The target is a profilin-2-like protein from carpet sharks (Orectolobiformes), a member of the actin-binding profilin family.

Target sequence: MSGWPEYVKTLMGYSDVAEVAIIGQECKTVWAASENSNLGKIKSEQVTSLLGNINNLQTTGVTLGDKKYTFVRQEEDDSIPGGWSWLTLSAKTEDRTSAIVQKTCRTLIIMESKNSVTKGTNLLCYVAPTVAHLKQSGY

Starting minibinder, 86 residues: VTDEEIDAMSLAELLALLEEHGDELSDDQYDRALRRLVRIAMREAMAAGPSPDDPSALLEVFRQLAQINQKEVAKRAQRRLERARQ

Predicted complex (target, then binder):
């Protein structure tokens, strides 16, 4: 609880990251988000869609806040204790920004790029140390 | 370099590949190497636990990854601008 805005600040420190939000999985609410962000507007119904059937994401995409996103890729790494999985999305906007949805035990971390040159793999590299820290803390 | 060779590289070899030979890789090869590198770094972070013996070395790997990443994104952005001007 006490450090969620600090995690957002850290993740917003990369020059090609536009928005960050951290969401509680159980409550399906935004715990912290970058200031004035679209990702900060995410509603519980939208979180349910992110956690739901992958086939629906693949065929219809998802709305987060006021923006629509298409599914790009789902990846996972079972060699990590407790598992590690994430989604890559692309915004259905003229700039076609990329977003990554990182799943930890109790949170979702969503990070969106400033432009289409930054891809999900680039975002994965930025978010990874935060994911490690949260997993080690039971979150 | 091949996908099989990338998949066999150590963390140090992947860092050297991206820093010294990144321009020689296709975007797909680059992204494969980057994805594998971050997964190895995550595995080492989780193995080290909450109070690792040498936390500064692993933090430096993640910092190097971020720097490599931002340099590559900048290069790709410049190539896109040049092609758009045809």
């Amino acid at each position: 609880m006490s450090g969620w805005p600090e995690y957002v600040k850290t993740l917003m420190g990369y020059s090609d990251v536009a928005e960050v939000a951290i969401i509680g999985q159980e409550c399906k609410t935004v715990w912290a988000a970058s200031e004035n962000s679209n990702l900060g507007k995410i509603k519980s119904e939208q979180v349910t869609s992110l956690l739901g059937n992958i086939n629906n994401l693949q065929t219809t995409g998802v709305t987060l806040g006021d923006k629509k996103y298409t599914f790009v890729r789902q990846e996972e790494d079972d060699s990590i204790p407790g598992g590690w999985s994430w989604l890559t999305l692309s915004a259905k906007t003229e700039d076609r920004t990329s977003a990554i949805v990182q799943k930890t035990c109790r949170t979702l971390i969503i990070m969106e790029s400033k432009n289409s040159v930054t891809k999900g793999t680039n975002l994965l590299c930025y978010v990874a140390p935060t994911v490690a820290h949260l997993k080690q803390s039971g979150y | 370099v091949t996908d099989e060779e990338i998949d066999a590289m150590s963390l140090a070899e992947l860092l050297a590949l991206l820093e010294e030979h990144g321009d020689e890789l296709s975007d797909d090869q680059y992204d494969r190497a980057l994805r594998r590198l971050v997964r190895i770094a995550m595995r080492e972070a989780m193995a080290a636990g909450p109070s690792p013996d040498d936390p500064s070395a692993l933090l430096e790997v993640f910092r190097q990854l971020a720097q490599i990443n931002q340099k590559e994104v900048a290069k790709r952005a410049q190539r896109r601008l040049e092609r758009a001007r045809q």

The site centers on the target's C-terminal helix, from Thr121 to Gln136, with neighboring strands and loops. Binder helices 3 and 4 lie against it. All structures and binding effects here are computed predictions, presumably reasonable but not measured. Each variant makes substitutions in the running best, initially the starting binder.

## Variant 1: R39E and M46R

In binder helix 3, Arg39 forms a salt bridge with target Asp77, while Met46 rests against target Pro81, Ala132, Lys135 and Gln136. The takeaway for this pair: predicted binding deteriorates sharply.

The pose shifts. Arg46 pairs with target Glu75, but the Asp77 bridge disappears and binder Met42 loses much of its packing. Placing Glu39 near acidic residues may contribute, though neither substitution is isolated.

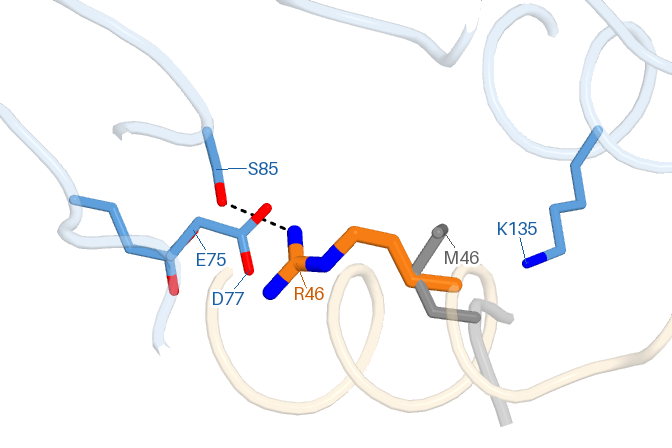
M46R near target Glu75, Asp77 and Lys135, with the old binder overlaid on the new pose (old side chain gray, new orange, target blue). In every panel, a dashed line is a polar contact in that particular model; some don't hold up in repeat predictions, and the text doesn't count them.

## Variant 2: P50T and Q70V

Binder loop residue Pro50 grazes target Gln136; Gln70, in helix 4, hydrogen-bonds to target Ser15 and touches Tyr126. Predicted binding with these substitutions worsens.

Thr50 makes no lasting contact. Val70 still meets Tyr126 but cannot supply the hydrogen bonds, a plausible cost, although the loop change may also matter.

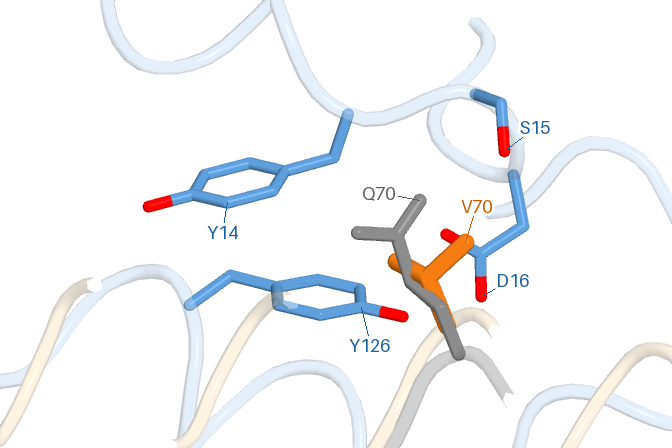
Q70V beside target Tyr14, Ser15, Asp16 and Tyr126.

## Variant 3: P50Y

Binder Pro50, at the edge of target Gln136, now changes alone. P50Y leaves the modelled hold on the target about as it was.

Tyr50 reaches target Ala132 and His133, while binder Ala45 and Gly49 lose backbone hydrogen bonds to Gln136. Gains and losses may cancel, and the substitution is not kept.

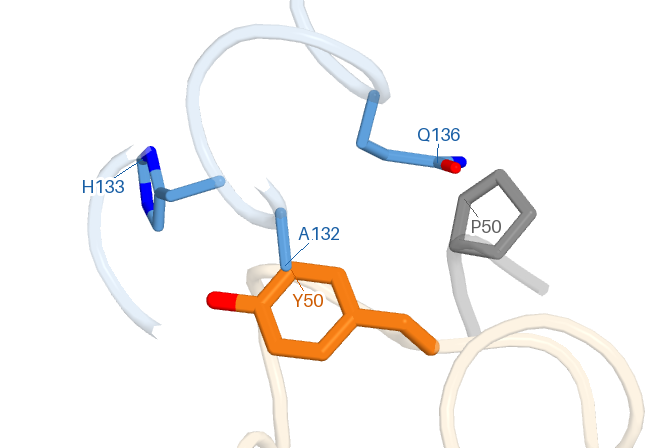
P50Y near target Ala132, His133 and Gln136, with the old binder overlaid on the new pose.

## Variant 4: R43W

Arg43, in binder helix 3, hydrogen-bonds to target Ser79. With R43W introduced, predicted affinity holds steady.

Trp43 lies against target Ser79 and Ile80, apparently trading a polar contact for packing of similar worth. Arginine stays.

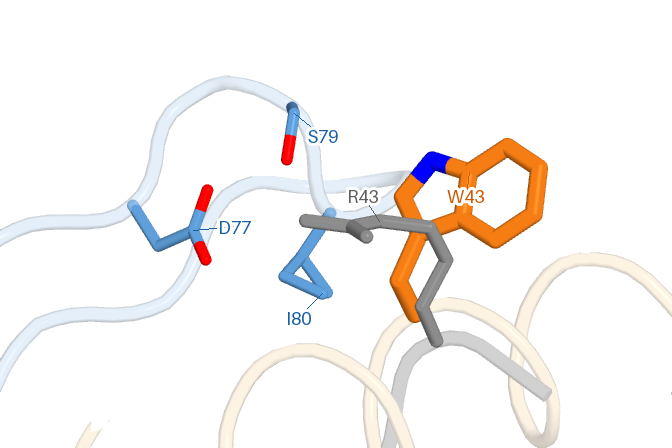
R43W beside target Asp77, Ser79 and Ile80.

## Variant 5: V73K

Val73, in binder helix 4, sits against target Asn122. The takeaway for V73K: computed binding deteriorates greatly.

Lys73 touches target Val117 instead, and binder Asn69 loses hydrogen bonds to target Tyr126 and the Asn122 backbone. A long, charged side chain seems to disturb this snug patch.

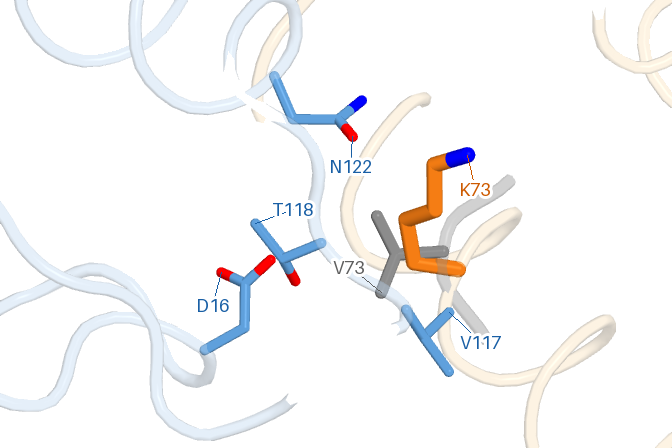
V73K among target Asp16, Val117, Thr118 and Asn122.

## Variant 6: R80A

Late in binder helix 4, Arg80 hydrogen-bonds to target Ser116, touches Val117 and lies near the similarly charged Lys119. Predicted binding with R80A holds.

Ala80 only brushes Val117. Relief of charge repulsion may offset the lost contacts. The starting design remains the running best.

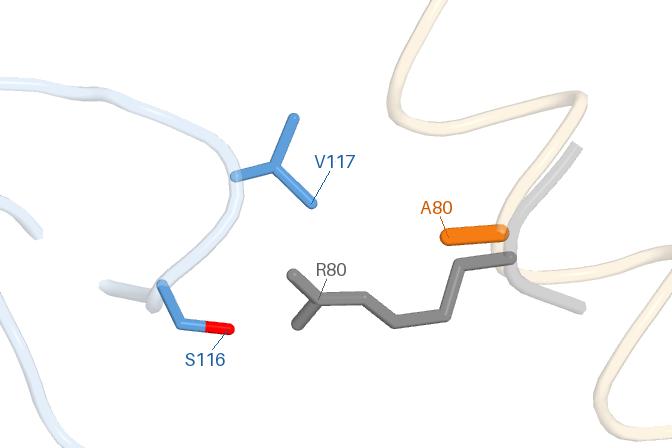
R80A beside target Ser116 and Val117.

## Variant 7: F62D and R80Q

Phe62, in binder helix 4, covers target Ala128 and Pro129, while Arg80 meets target Ser116 and Val117. The pair leaves the predicted hold looser than that of the running best.

Gln80 preserves both contacts, but Asp62 reaches only Pro129. Since position 80 tolerates alanine, the likelier cause is a carboxylate replacing a ring on a nonpolar surface.

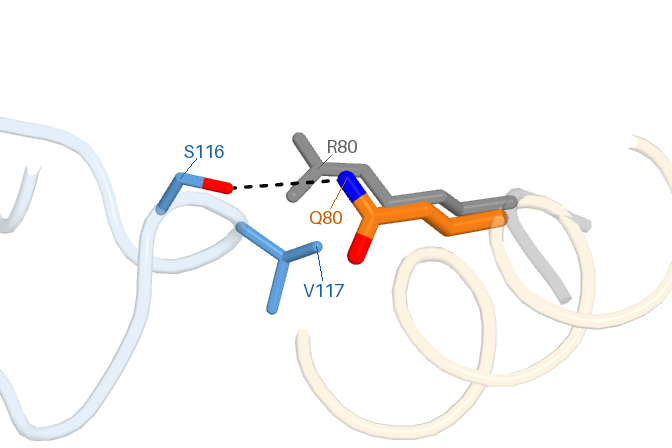
R80Q beside target Ser116 and Val117.

## Variant 8: G22A

Gly22, in binder helix 2, has no stable contact with the target. With G22A introduced, predicted affinity rises, and the substitution is carried forward.

Ala22 makes no contact either, so the interface does not explain the gain. Alanine favors helices more than glycine does and may steady the fold.

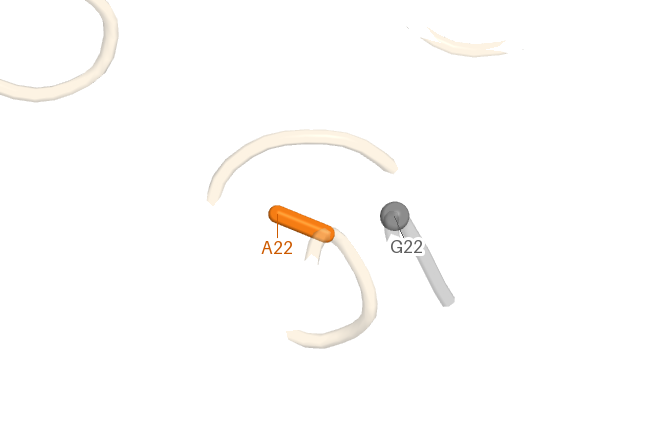
G22A, with no target residue close enough to draw.

## Variant 9: A57R and A66I

In binder helix 4, Ala57 is clear of the target, while Ala66 touches target Tyr14 and Tyr126. The takeaway for this pair: predicted binding improves, and both join the running best.

Arg57 stays out of contact. Ile66 keeps both tyrosines and adds target Pro129, while binder Arg35 exchanges its salt bridge to target Glu75 for packing against Arg73 and Trp86. Fuller hydrophobic packing is a reasonable explanation, but the credit cannot be divided.

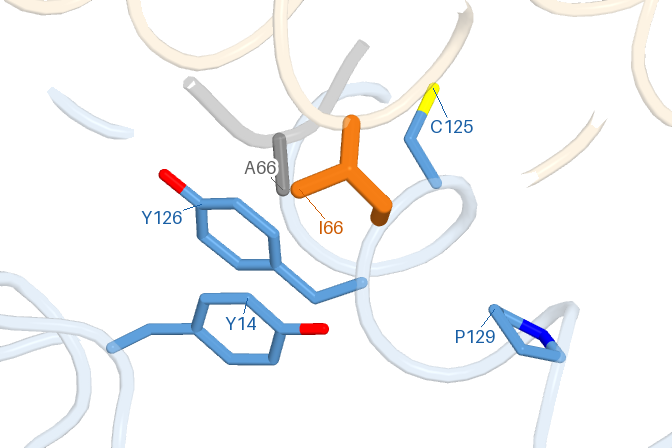
A66I among target Tyr14, Cys125, Tyr126 and Pro129.

## Variant 10: M46L

Binder Met46 now lies against target Ile80, Pro81 and Lys135. Modelled binding with M46L worsens.

Leu46 misses Ile80, and binder Ile66 loses target Pro129. Methionine's longer, flexible chain may fit better in this particular background.

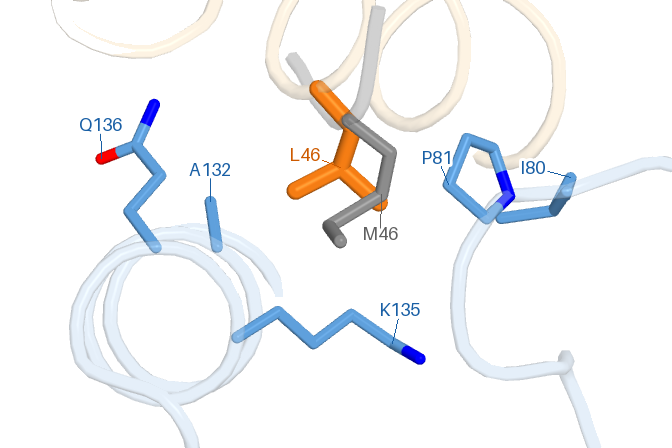
M46L near target Ile80, Pro81 and Lys135.

## Variant 11: V38Y

Val38, in binder helix 3, nestles among target Trp84, Leu124 and Cys125. V38Y leaves the predicted hold much looser.

Tyr38 reaches target Trp86, Leu124 and Ala128 and hydrogen-bonds to Gln102, but binder Asp31, Arg39 and Met42 each lose packing. The ring is probably too large to let the helix seat properly.

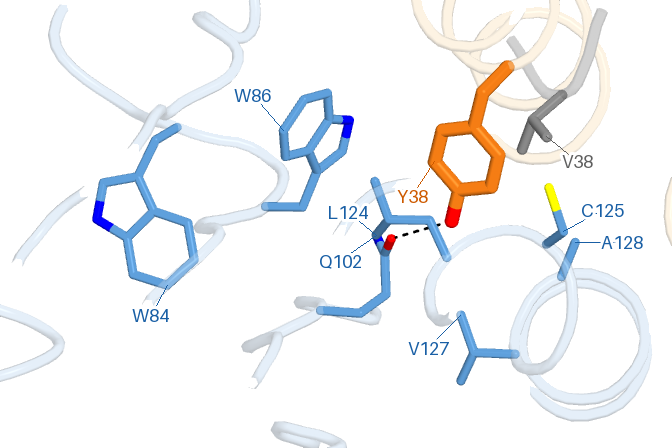
V38Y among target Trp84, Trp86, Gln102, Leu124, Cys125 and Ala128.

## Variant 12: N69W

Asn69, in binder helix 4, hydrogen-bonds to the side chain and backbone of target Asn122 and touches Cys125. With N69W introduced, computed affinity falls steeply.

Trp69 spreads over target Val117, Thr118, Asn122 and Tyr126, hydrogen-bonding to Asp16 and Tyr126. The broader contact apparently cannot replace the small amide's close match to Asn122.

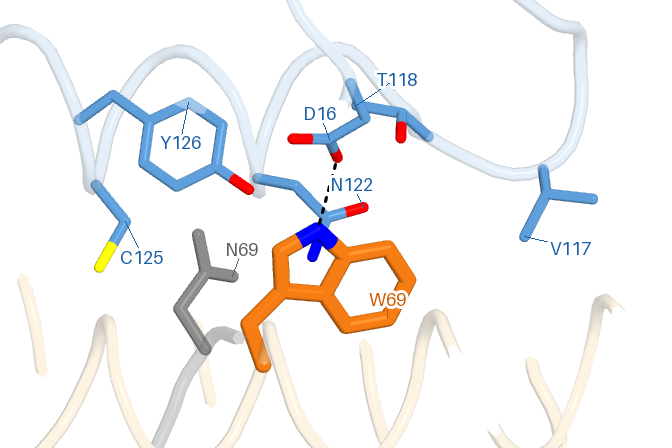
N69W among target Asp16, Val117, Thr118, Asn122 and Tyr126.

## Variant 13: Y30W, P50S and V73I

Binder Tyr30, in helix 3, has no lasting target contact; Pro50 skims target Gln136, and Val73 meets target Asn122. The takeaway for this trio: binding is predicted to improve, and all three are kept.

Trp30 lightly touches target Thr121 and Asn122, Ser50 is out of contact, and Ile73 adds target Tyr126 while retaining Asn122. A slightly larger aliphatic side chain at 73 plausibly helps, though the other substitutions may contribute.

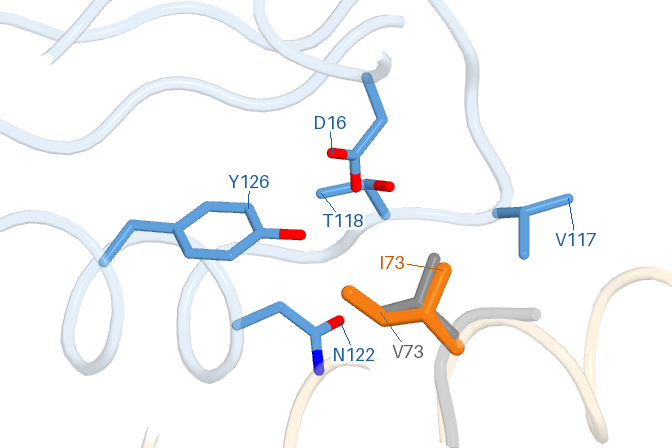
V73I near target Val117, Asn122 and Tyr126.

## Variant 14: F62I and R80I

Binder Phe62 now spans target Ala128, Pro129 and Ala132, and Arg80 still engages target Ser116 and Val117. Predicted binding with this pair worsens severely.

Ile62 retains only Pro129, and Ile80 scarcely reaches Val117. Taken with variants 6 and 7, this suggests that position 62 needs the ring's breadth as well as its hydrophobicity, although it never changes alone.

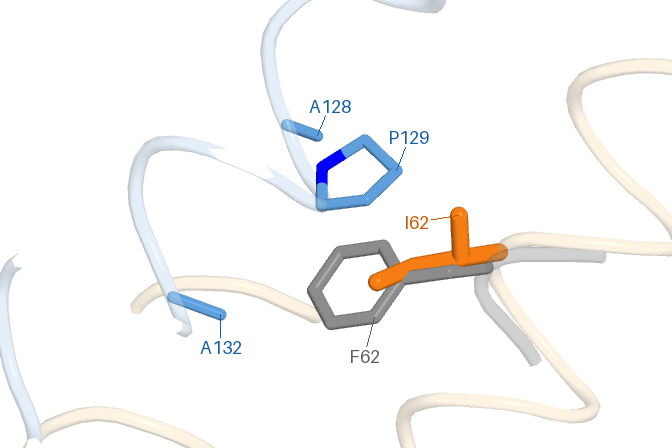
F62I beside target Ala128, Pro129 and Ala132.

## Variant 15: I73H and R76F

In binder helix 4, Ile73 contacts target Asn122 and Tyr126, and Arg76 grazes target Val117. These substitutions leave the expected hold far looser.

Phe76 makes no stable contact. His73 moves to target Val117 and Thr118, hydrogen-bonding to the latter. Like lysine earlier, it abandons Asn122, which makes position 73 the likelier source of the loss.

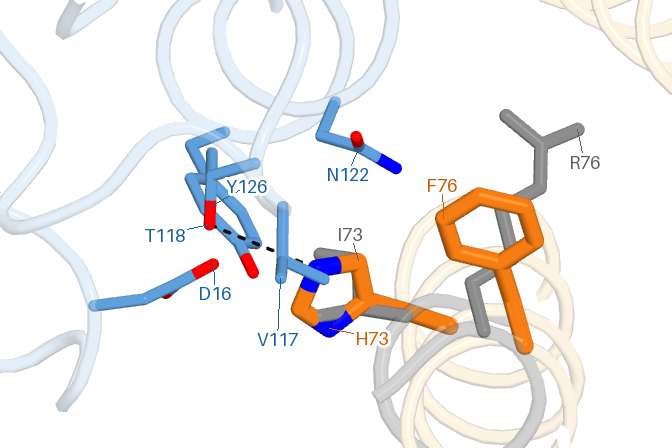
I73H and R76F with target Val117, Thr118, Asn122 and Tyr126.

## Variant 16: M46L

This substitution recurs in a binder that now carries Y30W, P50S and V73I, with Met46 still against target Ile80, Pro81 and Lys135. With M46L introduced, predicted affinity holds steady, and methionine stays.

Leu46 again misses Ile80, but binder Arg43 gains a hydrogen bond to target Ser79, which may compensate. The cost of a substitution can depend on its background.

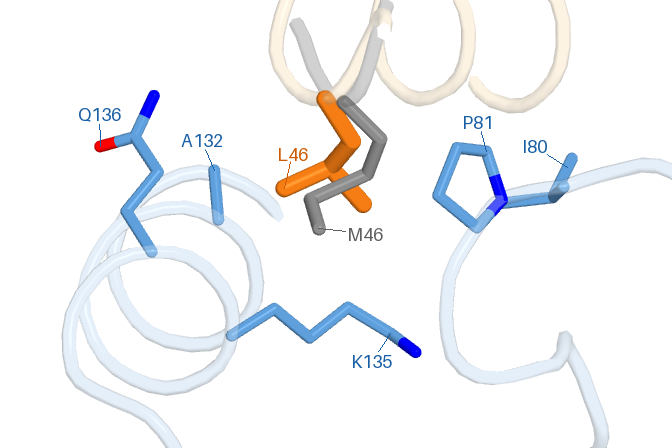
M46L near target Ile80, Pro81 and Lys135.

## What the target wants

The overall best is variant 13, which carries G22A, Y30W, P50S, A57R, A66I and V73I. It has a confidently modelled interface and is predicted to bind far better than the start.

Final sequence: VTDEEIDAMSLAELLALLEEHADELSDDQWDRALRRLVRIAMREAMAAGSSPDDPSRLLEVFRQLIQINQKEIAKRAQRRLERARQ

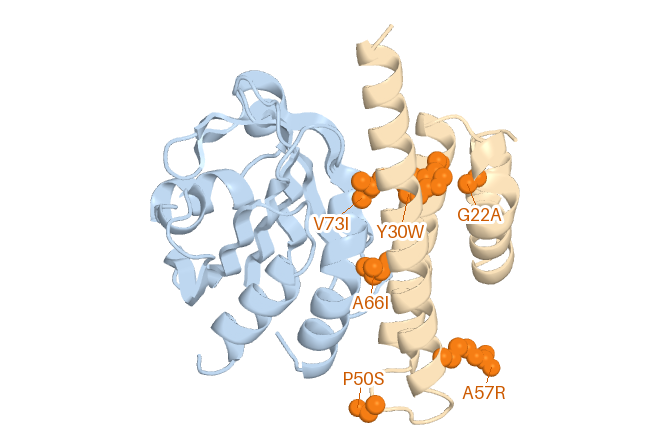
The final complex, with the target pale blue, the binder pale orange and side chains that differ from the start as orange spheres.

The predictions favor a fitted hydrophobic face along the target's C-terminal helix. Binder helix 3 supplies Leu34, a compact Val38, Met42 and Met46, where leucine is at best equal. Helix 4 supplies an aromatic Phe62 and branched aliphatic residues at 66 and 73, although both isoleucines arrive alongside other substitutions.

The favored polar contacts are a small amide at binder position 69, facing target Asn122, and probably a positive charge at 39, facing target Glu75 and Asp77. Binder positions 43, 50 and 80 appear more tolerant, and alanine is preferred to glycine at 22, away from the interface.

The predictions disfavor bulky rings at 38 and 69 and lysine at 73. Less directly, the combined variants argue against histidine at 73, valine at 70, an acid at 39 and loss of the ring at 62.